The surface this binder covers is a patchwork. Two exposed aromatic rings and a histidine sit among lysines and an arginine, with glutamates and uncharged polar side chains between them. A good partner has to offer grease in some places and the right charge in others, often within a turn of helix.

The target is a YpoC-like domain-containing protein from Bacillaceae, and the sequence below may be one domain of it. The binder is a 79-residue minibinder. Everything here, structures and outcomes alike, is computed by a prediction model; nothing has been tested at the bench.

Target sequence: MQRLINLPGSFKVEPFFRKDELTIPLNSAATAEEMIKANPFYFDICFKANVPIDFHPWKNPELSIPILIDEWQSIKETIKSGISSNTRKADKAEMVKGISILICMIHWSNETPVLHLDLEPSDFTAFAAKPFNPSERLMYVLLKPEQYHSFIQLDQLIEETVKQYHKKRAMSSRNK

Starting binder sequence: SEEEERQEEFEFFLRLIKRRIEDIRETDDPDDAKDLFDKSMADIDHLLFHGDEDTKRRARALKRQLKKAYREAKRRLAQ

Co-folded model of the target and the binder:
């Protein structure tokens, strides 16, 4: 039996969700990995909407970050395959999935849930694990998602975030 | 237009390289310095191949600044 979760207003930000989008499906039978790969924001949305969840990706980055890395590798191959066409454009839907992964990865690497999608430069100030110049580069990619260089920037942003997460994690283990 | 979009792209890369030069000067991590350098060199090569003469001149000037910043960072970060 499929149930629905009310989509919080703070997530109604294009291109991630339509402004008139009301709900997303609650899927109690799927694994955490399946849900993150289908919709990276699933658990964050549940948290914001006060829907009980047994798994909190931002509290378990050692489990959740590898899922994001794996899904990005799959999406990246799909985008690269599409770029080799005569259009030489990155598929917008796949790029939006990649941007969603980046946003989750930055937040979860800093043990923080995603609470809204209308991000501004100040939203990144407190994060220790983040890519270089995240706000300007993210805004460029969102403005021009189909350009080849937006794909290059997105891949670099994700790779930089992975490196900074591992650095943060290594420093935490050393201090224990 | 396509020309306007291409020029906007070049301006974005020129700004990004300038920012990365500053990040190289400020980082305390030699792996980050090398990564920023390598990415900046790749973007410079792109501008030198595809840019108009003004863009190419600006890219060459940034290449000199980038190499200087990276040499100084390597000395600063050596243990």

Two binder helices do the touching. Helix 1 runs past the target's K144, H149, Y140, R137, E136 and N133. Helix 2 covers F132, Q156, E159, E160, K163 and Q164, and the loop between the helices reaches K167. Each variant below is compared with the template, the design currently being built on. The template changes only when a variant is predicted to bind better. Before reading each answer, try to settle on your own.

## E5P

Does the E5P variant gain or lose affinity for the target compared with the template, here the starting design? It is predicted to lose affinity. Binder residue E5 sits near the start of helix 1, where it makes only a faint contact with the target's K144. P5 makes no lasting contact at all. So little is lost at the interface that the contacts alone hardly explain the result. Proline is a poor fit within a helix, so strain in helix 1 may contribute. The starting design stays as the template.

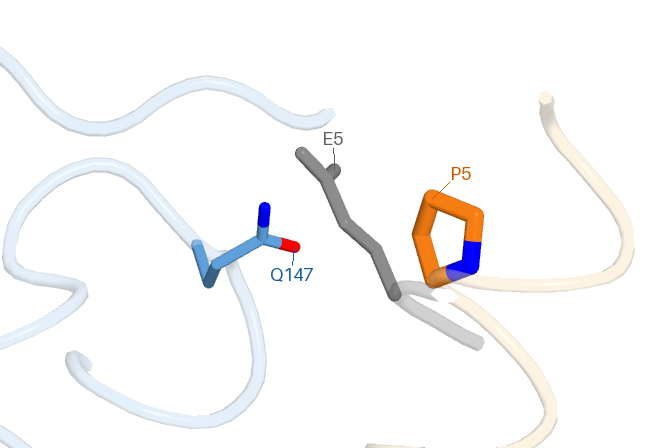
The E5P change, with the old side chain in gray, the new one in orange and the target's Q147 in blue. Throughout, dashed lines are the polar contacts of just the one model drawn; the text goes by what most predictions agree on, which may be fewer bonds.

## R20K + L36F

Would a variant carrying both R20K and L36F be a stronger or a weaker candidate for binding the target? Weaker, the model predicts. On helix 1, R20 hydrogen-bonds to the target's Q156 while lying close to R137, a like charge. K20 gives up that hydrogen bond, touches F132 instead, and still sits near R137. On helix 2, L36 rests against F132, but F36 has no stable partner. Nearby, binder residue D32 also loses its contacts with F132 and Q164. A bulkier ring may simply not fit where leucine did, though the two changes came together and neither can be blamed alone. The template is unchanged.

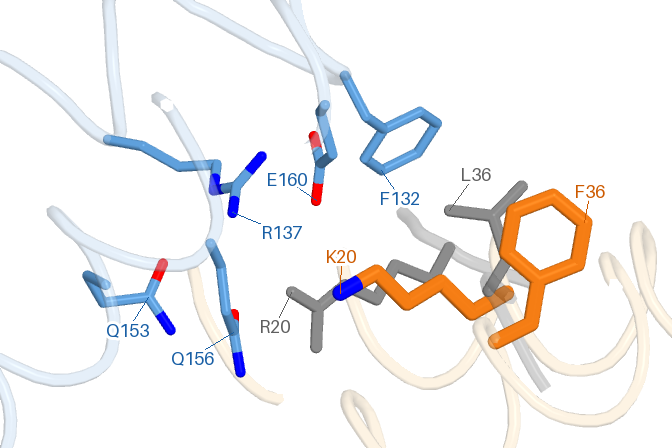
The R20K and L36F changes, shown with target residues F132, R137, Q153, Q156 and E160.

## R19K

Is the R19K variant predicted to be an improvement on the template? Yes, an improvement. R19 sits on helix 1 and lies against the target's N133, an uncharged residue that leaves its positive charge unpaired. K19 forms a salt bridge with E136 instead. Both side chains are positive, so charge alone doesn't separate them; the likelier gain is that lysine's charge now meets an opposite one. R19K is carried forward, and the template now has K19.

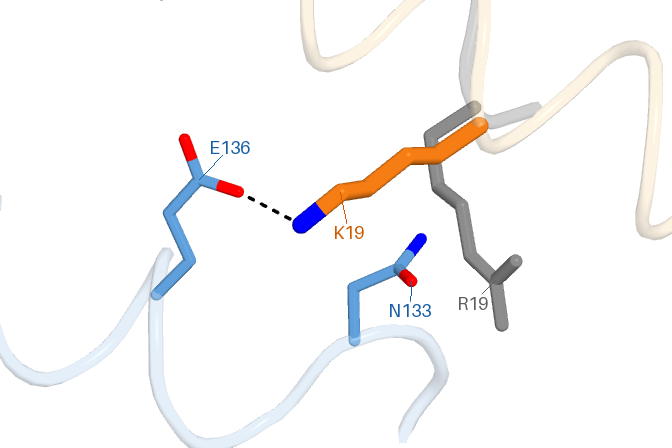
The R19K change beside target residues N133 and E136.

## F12L + R20K

Does the variant with F12L and R20K gain or lose affinity compared with the template? It is predicted to lose a great deal. F12, on helix 1, is a broad contact that touches the target's R137, Y140 and Q153 together. L12 keeps only Y140. K20 again lacks the hydrogen bond to Q156 and remains near R137. The disturbance spreads: the binder's E8 loses its salt bridge with K144, and K19 loses the one with E136. A smaller side chain covering less of the surface is a reasonable explanation, but the pair can't be untangled. The template stays put.

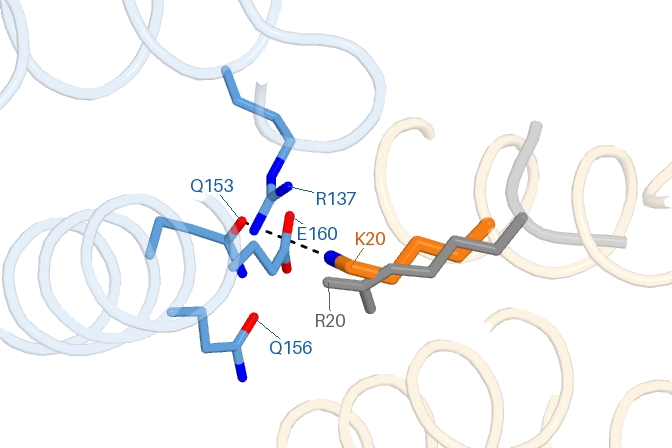
The R20K change from this pair, with target residues R137, Q153, Q156 and E160.

## L16P + H46Y

Would a variant with L16P and H46Y be a stronger or a weaker candidate? Much weaker, by prediction. In the template, L16 lies mid-helix 1 against the target's R137, and H46 on helix 2 touches H149. For the variant, the model can't settle on a trustworthy placement against the target, so there are no new contacts to interpret. Proline in the middle of a helix tends to disrupt it, which could account for much of the loss, but H46Y was not tried separately. The template is kept.

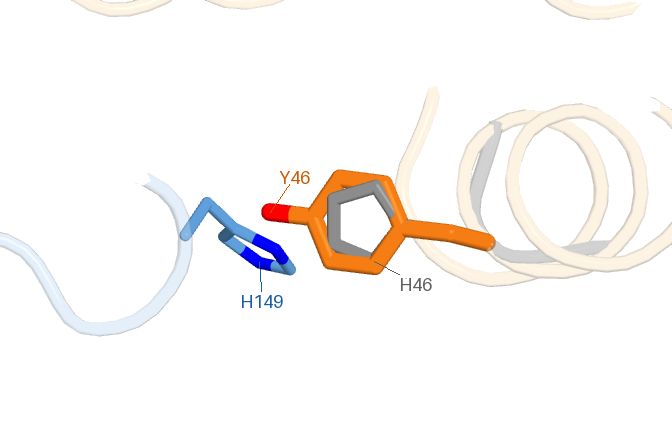
The H46Y change beside the target's H149, with the variant laid onto the earlier design's pose.

## D23Y + K39N

Is the variant with D23Y and K39N predicted to improve on the template? No, it is a large step backward. D23, near the end of helix 1, rests against the target's F132, and Y23 does too. The clearer shift is on helix 2. K39 lies along Q156 and forms salt bridges with E159 and E160; N39 keeps Q156 but has only a hydrogen bond to E160. Trading a positive charge for a neutral side chain beside two glutamates plausibly costs binding, although the tyrosine may share the blame. Neither change is carried forward.

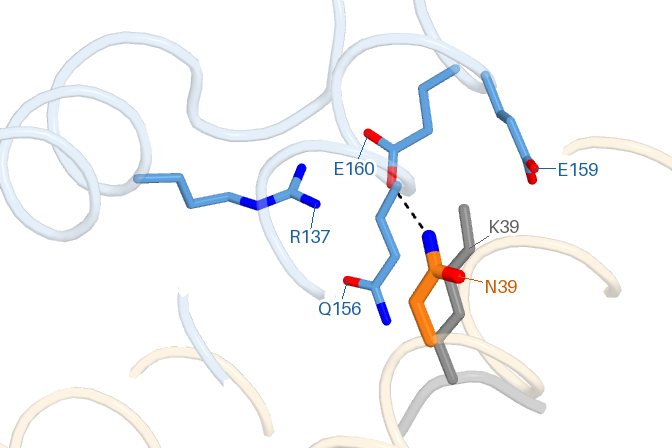
The K39N change from this pair, with target residues R137, Q156, E159 and E160.

## D23N

What about D23N alone: does affinity rise or fall relative to the template? It is predicted to rise. D23 touches the target's F132. N23 keeps that contact and adds a hydrogen bond to N133. Around it, binder residue L16 now also meets N133, and K19 rests against E136. The extra hydrogen bond is the likeliest reason. Losing the negative charge can't be the whole story, since Y23 is also uncharged and its variant fared badly, albeit with a second change. N23 joins the template.

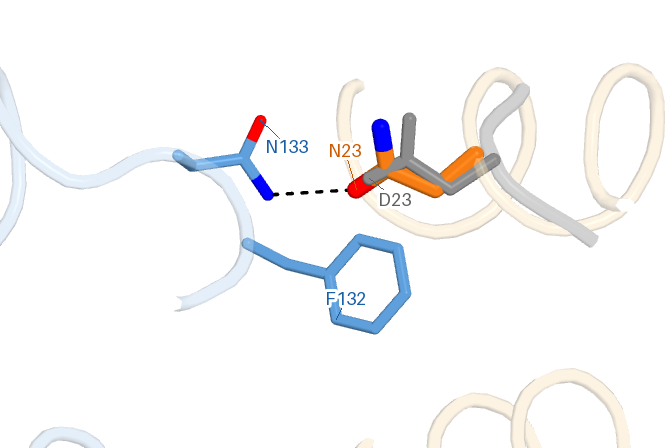
The D23N change beside target residues F132 and N133.

## F13L + H50N

Would a variant with F13L and H50N be a stronger or a weaker candidate for binding? Stronger, the model expects. F13 is on helix 1 against the target's H149, and L13 holds the same contact with a smaller side chain. Position 50, on helix 2, has no stable contact with the target either before or after. The listed contacts therefore don't show where the gain comes from, and with two changes at once, neither earns the credit. Both go into the template.

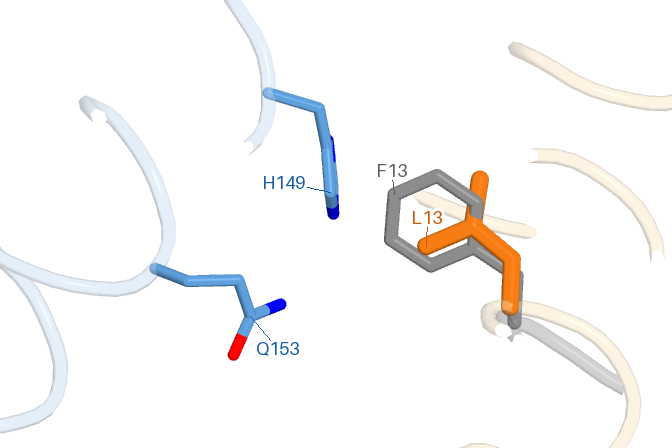
The F13L change from this pair, with target residues H149 and Q153.

## L36V

Leucine to valine is a modest trim. Is the L36V variant an improvement on the template? No, it is predicted to be a large step backward. L36 sits on helix 2 against the target's F132, and V36 still touches that same ring. The contact survives in name, then, while the prediction drops sharply. Valine is smaller, so it probably covers the ring less fully. The bulkier F36 seen earlier lost the contact altogether, which suggests that size matters here in both directions. L36 remains in the template.

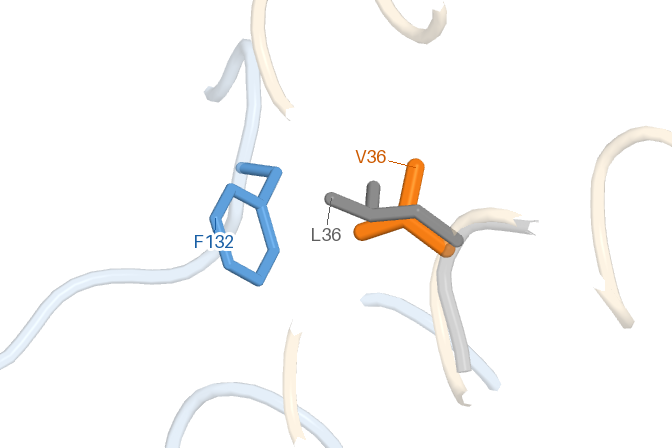
The L36V change beside the target's F132.

## K19E

Now reverse a charge. Does the K19E variant gain or lose affinity compared with the template? It is predicted to lose affinity. K19, on helix 1, touches the target's N133 and E136 and forms a salt bridge with E136. E19 drops all of that and ends up close to E136 with the same negative charge. Repulsion in place of attraction is the natural reading, and it agrees with the gain seen when K19 first appeared. The template keeps its lysine.

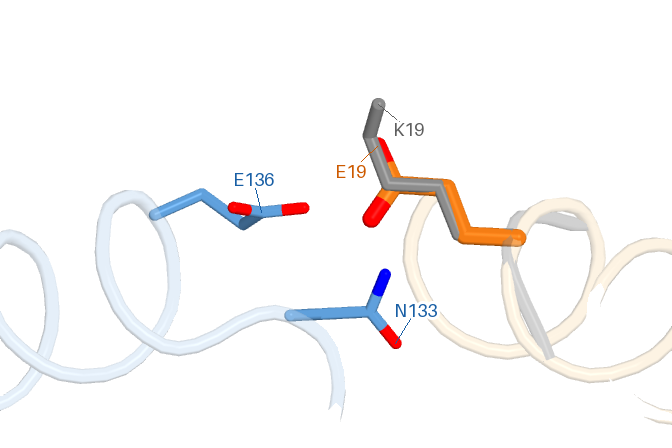
The K19E change beside target residues N133 and E136.

## E8D

Would the E8D variant be a stronger or a weaker candidate than the template? Neither; the two are predicted to be about equal. E8 lies near the start of helix 1, where it touches the target's K144 and forms a salt bridge with it. D8 does both as well. Aspartate is shorter but carries the same charge, which is probably why so little changes. With no predicted gain, E8 stays.

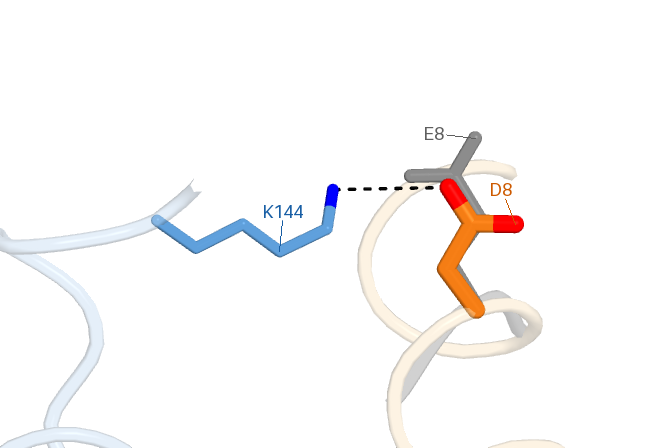
The E8D change beside the target's K144.

## D32Q

Is the D32Q variant predicted to be an improvement on the template? No, it is much worse. D32 opens helix 2 and is busy: it touches the target's F132, forms salt bridges with K163 and K167, and hydrogen-bonds to Q164. Q32 has no stable contact with the target. The effect reaches helix 1, where N23 loses its hydrogen bond to N133 and K19 loses its contacts with N133 and E136. Glutamine is polar but uncharged, so it can't replace the attraction to two lysines. D32 stays in the template.

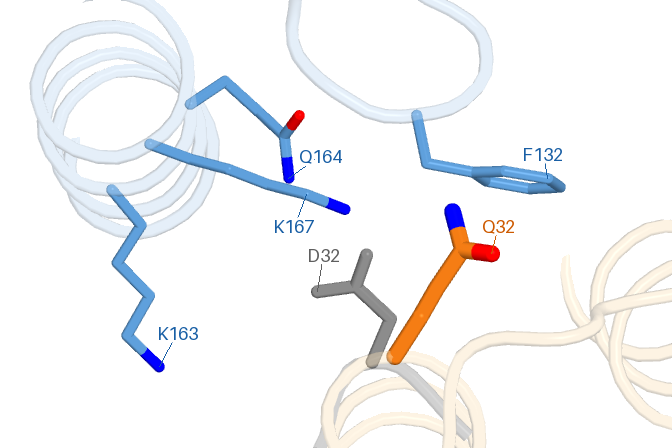
The D32Q change with target residues F132, K163, Q164 and K167.

## D31Y

One residue earlier, does the D31Y variant gain or lose affinity compared with the template? Neither; predicted affinity is conserved. D31 makes only a slight contact with the target's K163, and Y31 makes no lasting one. Little was at stake in either case, which fits the flat result. D32 next door already pairs with K163. The template is unchanged.

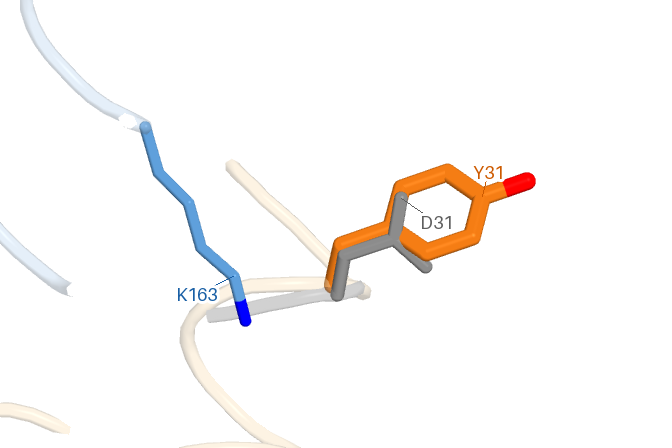
The D31Y change beside the target's K163.

## R20F + K39R

Would a variant with R20F and K39R be a stronger or a weaker candidate? Far weaker, according to the model. F20 rests against the target's R137 but can't keep R20's hydrogen bond to Q156. On helix 2, R39 preserves the salt bridges with E159 and E160 and the contact with Q156, yet now lies close to R137, positive against positive. On helix 1, K19 also loses its contacts with N133 and E136. The lost hydrogen bond and the new like-charge approach may both hurt, and their shares can't be separated. The template keeps R20 and K39.

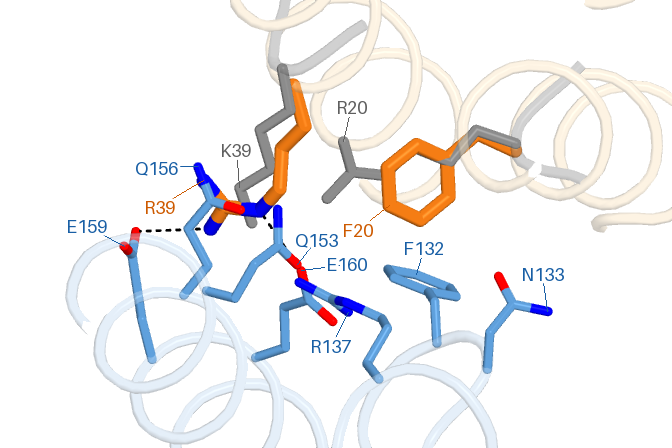
The R20F and K39R changes with target residues F132, N133, R137, Q153, Q156, E159 and E160.

## E8L

E8D kept the charge; E8L removes it. Is this variant predicted to be an improvement? No, roughly equal. E8 has its salt bridge with the target's K144, whereas L8 only grazes K144 and Y140. Elsewhere on the binder, D35 picks up a salt bridge with K163 as D32 gives up its own. Losing an ion pair without a predicted penalty suggests that this one, at the edge of the helix, contributes little. E8 stays in the template.

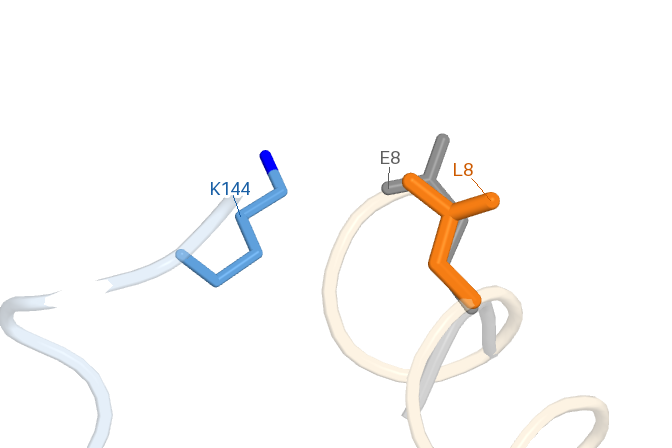
The E8L change beside the target's K144.

## D35N + L36K

Does the variant with D35N and L36K gain or lose affinity compared with the template? It is predicted to lose heavily. On helix 2, D35 sits close to the target's E159 and E160, like charges that might seem worth relieving, while L36 covers F132. The model finds no reliable placement for the variant, so its new contacts can't be read. Putting a charged lysine where leucine meets an aromatic ring is a likely problem, but D35N came with it and can't be cleared. The template stands.

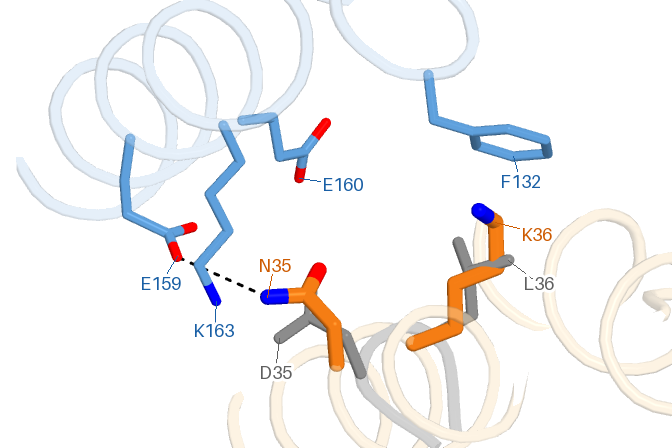
The D35N and L36K changes with target residues F132, E159, E160 and K163.

## The design that comes out ahead

The best design overall is the template left standing after F13L + H50N. It differs from the starting binder by R19K, D23N, F13L and H50N, and it is predicted to bind far better, with a confidently modelled interface.

Final binder sequence: SEEEERQEEFEFLLRLIKKRIENIRETDDPDDAKDLFDKSMADIDHLLFNGDEDTKRRARALKRQLKKAYREAKRRLAQ

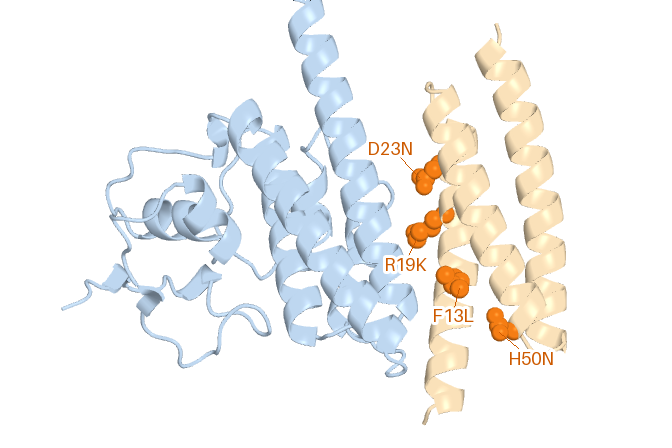
The whole final complex, with the target in pale blue, the binder in pale orange and the side chains that differ from the start as orange spheres.

## What this target wants from a binder

The predictions favor a leucine at position 36, set against the target's F132. Valine alone was much worse, and phenylalanine and lysine also failed, though each of those came with a second change. At position 32 they favor a negative charge facing K163 and K167; neutral glutamine was not enough. At position 19 they favor lysine, which can pair with E136. Arginine did less well, and glutamate put like charges together. At position 23, asparagine is preferred, touching F132 and hydrogen-bonding to N133.

Other lessons are softer. Every variant that replaced R20 lost the hydrogen bond to Q156 and did worse, but always alongside another change. The same caution applies to K39, which faces E159 and E160, to F12, with its broad contact across R137, Y140 and Q153, and to L16. Leucine at position 13 is compatible with the best prediction, without proof that it helped.

Positions 8 and 31 look tolerant, so they are poor places to expect large gains. What to avoid is clearer: proline within helix 1, negative charge beside E136, and the loss of negative charge where the two lysines wait.